# Nanobody mutations against a Chloroflexota anti-sigma factor antagonist

Target, an anti-sigma factor antagonist from Chloroflexota: MAAANIVVNVRQISTKVGIIDIQGEVSASAEKALMDAYAQIGIASTRVIILNFTQMGYMNSSGIGLLVTLLIRVNRQKQHLQAYGLSEHYQQIFKLTRLSDVIHLYATEQDALQVAHTL

Starting nanobody, numbered sequentially rather than by an antibody scheme: EVQLVESGGGTVQPGGSLRLSCEVSGTNFDDDIHGWDRQAPGKQRELVATIIRGDITFYADSVKGRFAISRDKDKNTVYLEMNNLKPEDTAVYYCDVLDVGTRGPGGRYSWGQGTQVTVSS

All structures and binding changes here are computer predictions, not laboratory measurements.

## Mutant 1

Q: What does D99->R/Y109->W do in CDR3? D99 grazes target V102, while Y109 packs against target I72, N75 and R76 and hydrogen-bonds to R76.

A: Predicted binding is much weaker. W109 loses the hydrogen bond and the N75 contact, and binder R53 loses its hydrogen bond to target L96. Tyrosine's missing hydroxyl may matter, though R99 could share the blame.

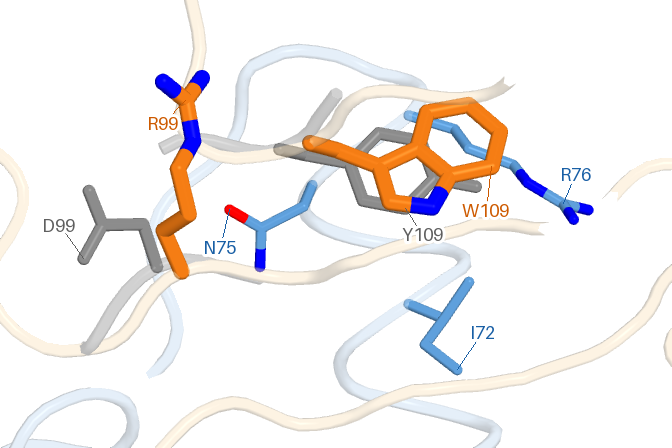
D99->R/Y109->W near target I72, N75 and R76, with old side chains gray, new ones orange and target residues blue. Each close-up shows one of several predicted models, with close polar atoms joined by dashes; only those that persist from model to model count as bonds in the text.

## Mutant 2

Q: What about D99->Q, which removes a charge lightly touching target V102?

A: The predicted effect is positive, making this the current lead. Q99 still only grazes V102, but binder P105 now packs against target H80. A neutral side chain may help the loop settle.

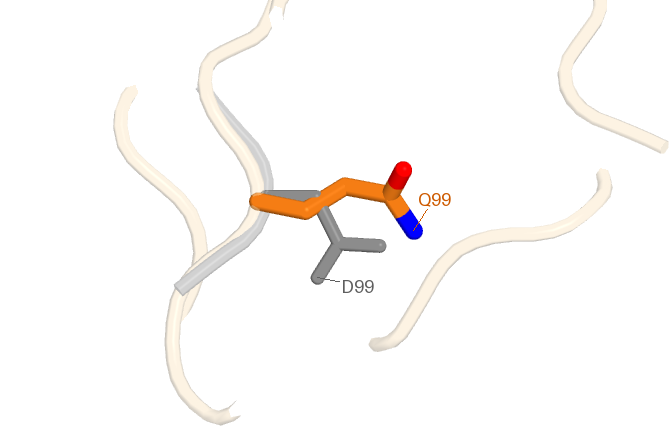
D99->Q, with no target residue close enough to draw.

## Mutant 3

Q: How does F58->S/L98->S fare? F58 in CDR2 rests on target I64 and G65, and L98 in CDR3 on target L71, I72, N75 and V102.

A: The pair is predicted to be strongly deleterious, and no reliable binding pose emerges. Small polar serines probably leave both largely hydrophobic patches uncovered.

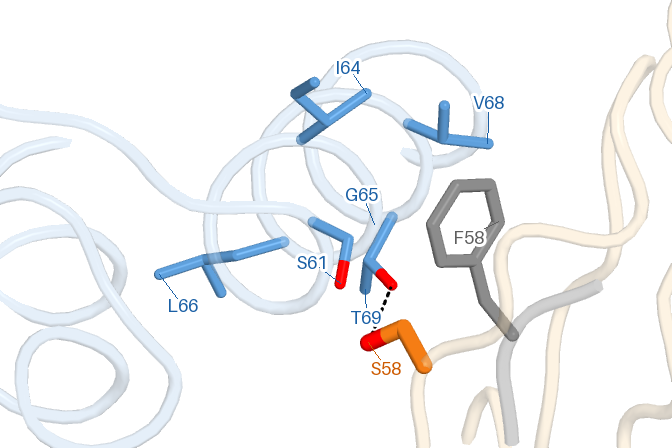
F58->S beside target I64, G65 and V68.

## Mutant 4

Q: What follows from V100->D/Y109->E in CDR3? V100 packs against target R98 and V102, and Y109 against target I72 and R76.

A: These mutations are predicted to weaken binding greatly. E109 forms a salt bridge with R76 but leaves I72, while D100 sits beside the target's negatively charged D101. Repulsion and lost packing likely outweigh the new bridge.

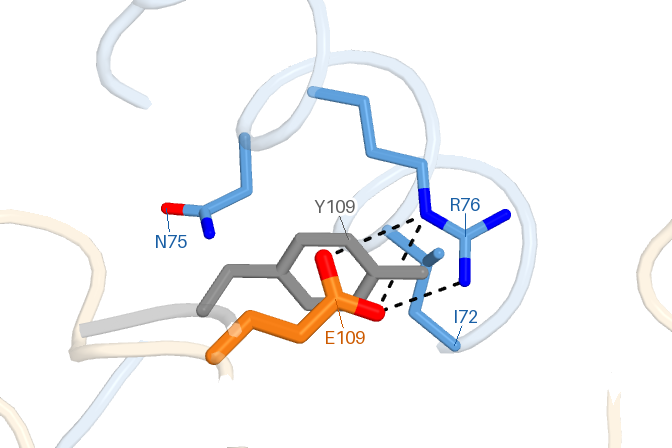
Y109->E near target I72, N75 and R76.

## Mutant 5

Q: What happens with R53->L/G106->L? R53 in CDR2 hydrogen-bonds to the backbone of target L96 and packs against T97 and R98. G106 in CDR3 skims target H80 and V102.

A: The predicted effect is sharply negative, with no dependable pose. Leucine lacks arginine's polar tip and may crowd the space at 106, but the two effects cannot be separated.

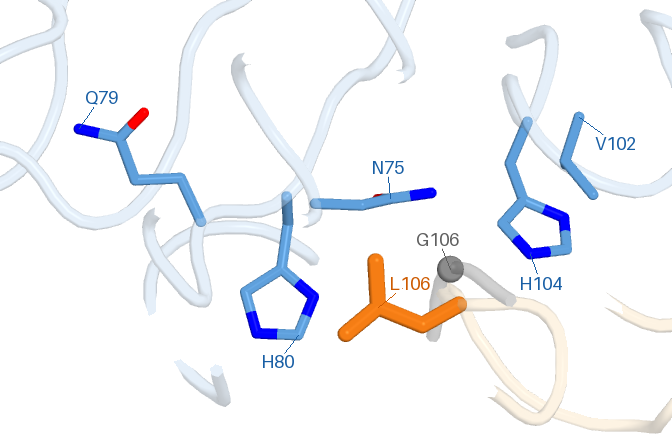
G106->L near target N75, H80 and V102.

## Mutant 6

Q: How does I33->V affect CDR1, where I33 lightly touches target V68, L71, I72, L99 and V102?

A: Predicted binding is weaker. V33 no longer reaches L71 or V102, suggesting that isoleucine's extra carbon helps fill this hydrophobic patch.

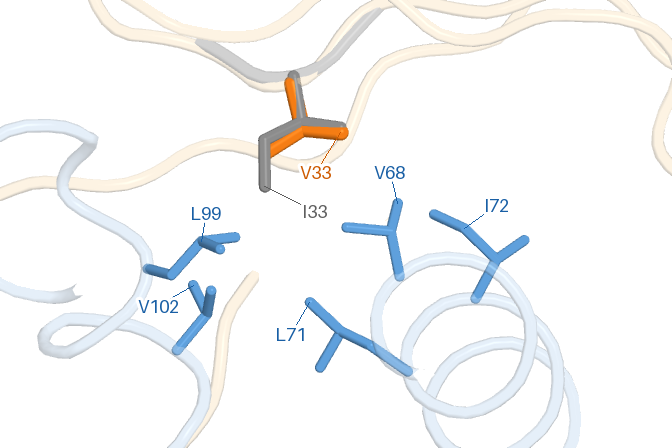
I33->V facing target V68, L71, I72, L99 and V102.

## Mutant 7

Q: What comes of I56->L/G107->S? I56 in CDR2 brushes target T97, and G107 in CDR3 brushes target N75 and V102.

A: The pair is predicted to be beneficial and joins Q99 in the current lead. L56 still brushes T97, S107 has no consistent target contact, and binder framework L47 gains packing against target I72. Any benefit seems indirect.

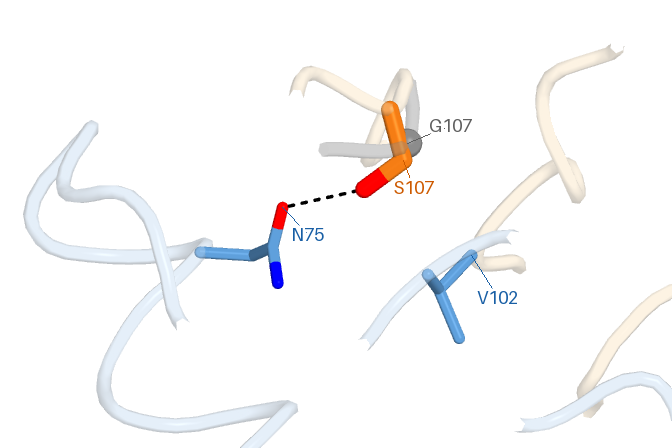
G107->S near target N75 and V102.

## Mutant 8

Q: What does R53->K/G101->N change? R53 hydrogen-bonds to the backbone of target L96, and G101 in CDR3 grazes target D101.

A: The predicted effect is about neutral, so the current lead stays. K53 loses that bond but keeps packing against target T97 and R98, while N101 hydrogen-bonds to R98. Either the new bond compensates or lysine's long side chain suffices.

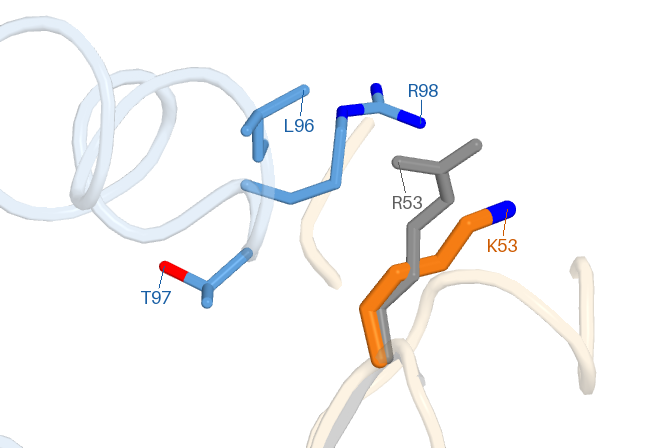
R53->K beside target L96, T97 and R98.

## Mutant 9

Q: What about P105->G/S107->G in CDR3? P105 now only skims target H80, and S107 has no lasting target contact.

A: Predicted binding is essentially unchanged, and neither mutation is kept. G105 grazes target H80 and H104, and the backbone of G107 hydrogen-bonds to target N75. That bond may offset the cost of a floppier loop.

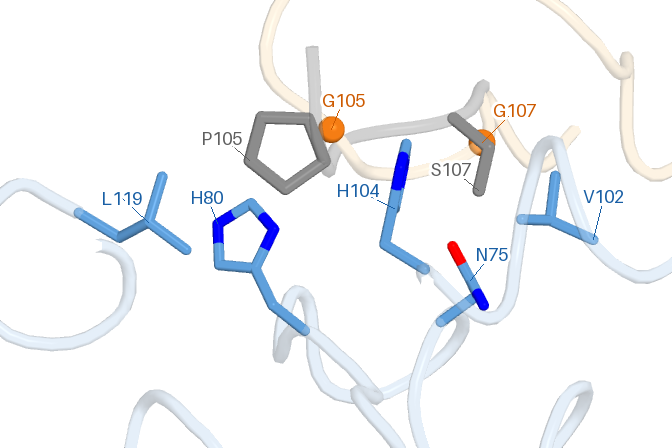
P105->G/S107->G near target N75, H80 and H104.

## Mutant 10

Q: How does V100->L fare, given that V100 packs against target R98 and D101 in the current lead?

A: It is predicted to be highly deleterious. L100 contacts target R98 and V102, but binder L98 loses its packing against V102, as does binder I52 against target V68. The larger side chain probably disturbs the surrounding fit.

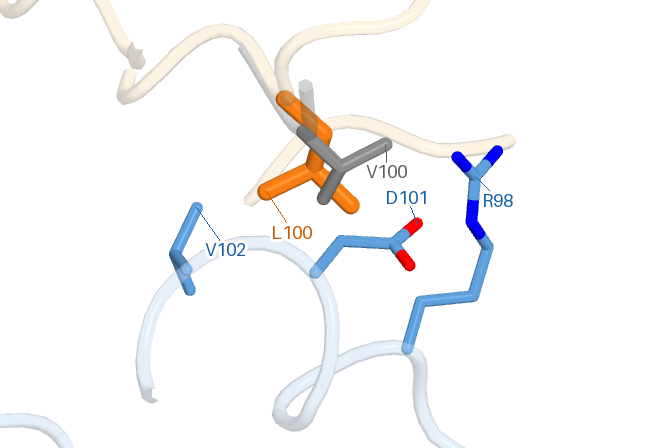
V100->L among target R98, D101 and V102.

## Mutant 11

Q: What does V100->M do at the same spot, against target R98 and D101?

A: Methionine is predicted to weaken binding. M100 packs against target R98 and V102, and binder P105 gains target K78. Flexibility may make it less disruptive than leucine, but compact valine appears to fit better than either.

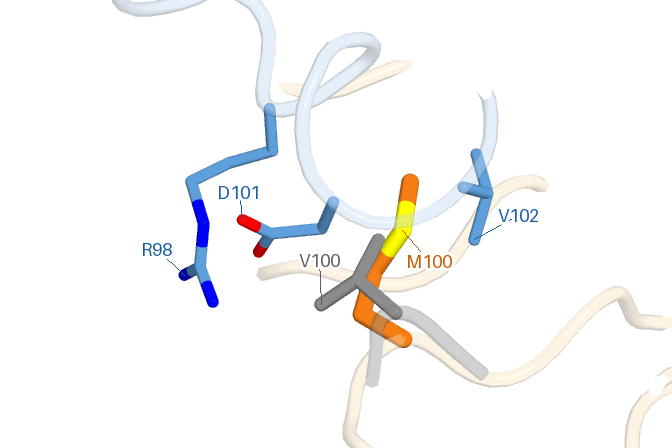
V100->M among target R98, D101 and V102.

## Mutant 12

Q: What results from G101->F/Y109->R? G101 grazes target D101, and Y109 lies against target I72, N75 and R76.

A: The predicted effect is negative. The nanobody adopts a different pose, with F101 just reaching target M59 and N60, and R109 just reaching target L96. Repulsion from R76 or bulk at 101 might disfavor the earlier arrangement.

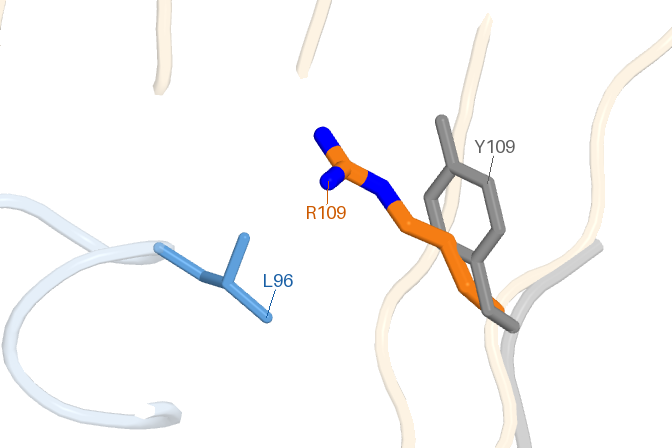
Y109->R near target L96, with the old binder laid onto the new pose.

## Mutant 13

Q: How does V100->D/G101->M turn out? V100 rests on target R98 and D101, and G101 lightly touches the latter.

A: Predicted binding is far weaker, and no trustworthy pose is found. Aspartate may again be repelled by target D101, although it is never tested alone.

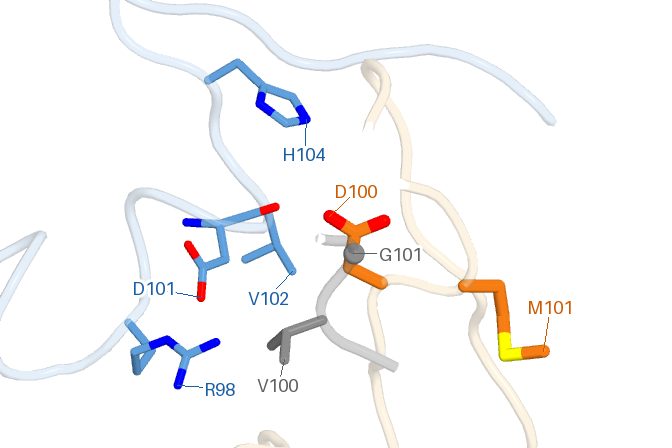
V100->D/G101->M near target R98, D101 and V102.

## Mutant 14

Q: What does T50->D/L98->F bring? T50 in CDR2 sits against target V68, and L98 against target L71, I72, N75 and V102.

A: The pair is predicted to weaken binding severely, leaving the pose uncertain. A charge against V68 could be costly, and so could a bulky ring in leucine's place.

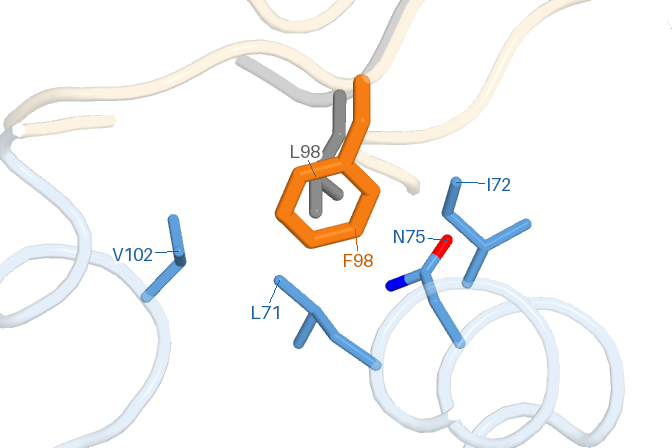
L98->F facing target L71, I72, N75 and V102.

## Mutant 15

Q: What about R53->P, replacing the arginine that contacts target L96, T97 and R98?

A: The predicted effect is strongly negative, with no convincing pose. Proline lacks the reach and polar tip shared by arginine and lysine, and it may also distort CDR2.

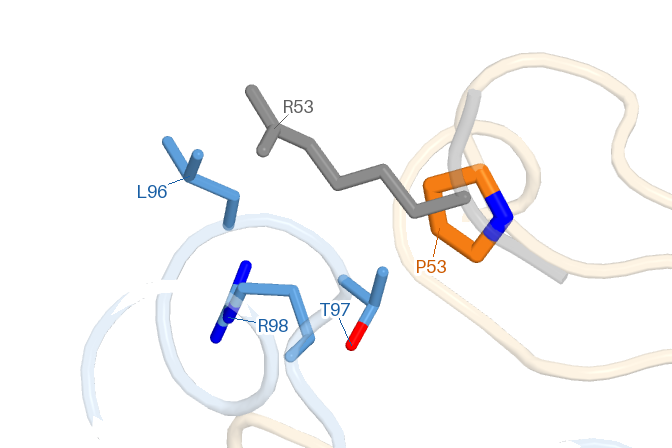
R53->P near target L96, T97 and R98, with the mutant laid onto the earlier design's pose.

## Mutant 16

Q: What happens with H34->F/G106->S? Neither H34 in CDR1 nor G106 in CDR3 consistently touches the target in the current lead.

A: Predicted binding is stronger, and both mutations enter the current lead. F34 still makes no regular target contact, and S106 only grazes target K78. These contacts do not explain the gain.

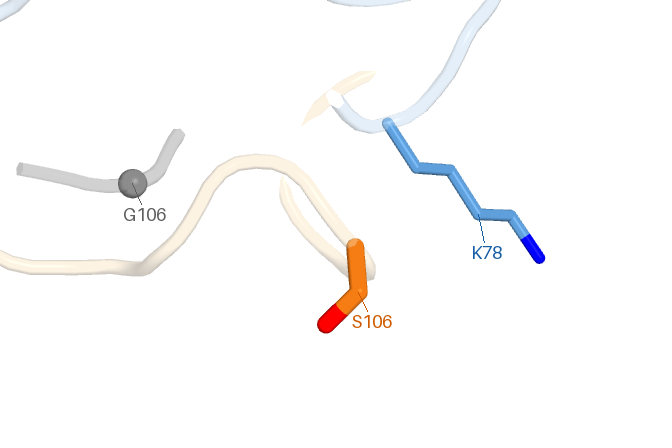
G106->S near target K78, with the old binder laid onto the new pose.

## Mutant 17

Q: How does T50->M fare where T50 packs against target V68?

A: It is predicted to be very deleterious. M50 touches target V68 and T69, but binder I52 loses its packing against V68. The longer side chain likely crowds a snug site.

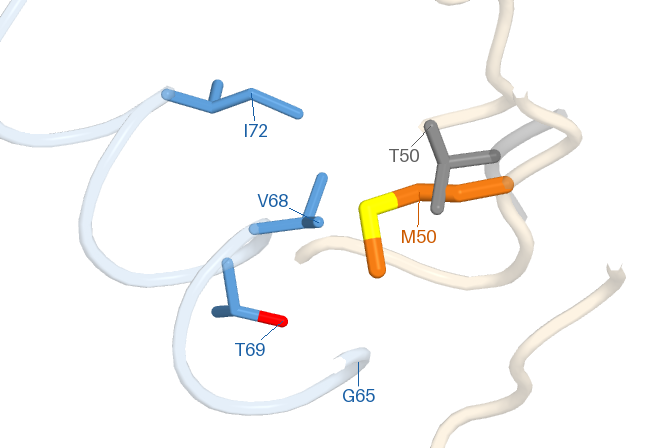
T50->M near target G65, V68, T69 and I72.

## The resulting design

Mutant 16 is the best overall, carrying H34->F/I56->L/D99->Q/G106->S/G107->S, and its predicted binding is much stronger than the starting nanobody's.

Final sequence: EVQLVESGGGTVQPGGSLRLSCEVSGTNFDDDIFGWDRQAPGKQRELVATIIRGDLTFYADSVKGRFAISRDKDKNTVYLEMNNLKPEDTAVYYCDVLQVGTRGPSSRYSWGQGTQVTVSS

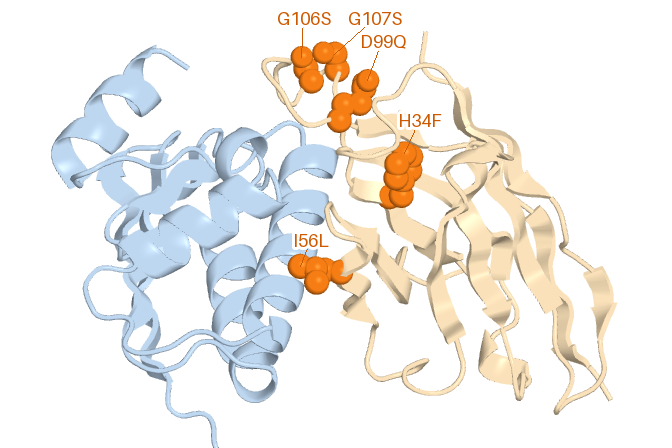
The final complex, with the target pale blue, the binder pale orange and side chains that differ from the start as orange spheres.

## What the target wants

The predictions favor close-fitting hydrophobic cover over the target helix bearing I64, V68, L71 and I72. The binder supplies aromatic F58, aliphatic I33, L47, I52 and L98, and small T50. Binder position 100 prefers compact valine beside target R98 and V102.

Polar contacts border this patch in the final model. Target R76 forms salt bridges with binder D37 and D96 and a hydrogen bond with binder Y109, while target N75 hydrogen-bonds to binder R108. Target R98 pairs with binder D31. Binder position 53 appears to suit a long, polar-tipped side chain beside target L96 and T97.

The predictions argue against longer side chains at binder 50 and 100, a shorter one at 33, and proline at 53. Replacing F58, L98 or Y109 and putting an acid near target D101 also look unfavorable, though that evidence comes from paired mutations. The predicted gains all arise at positions with little or no target contact, favoring changes around the edges while the central side chains are kept.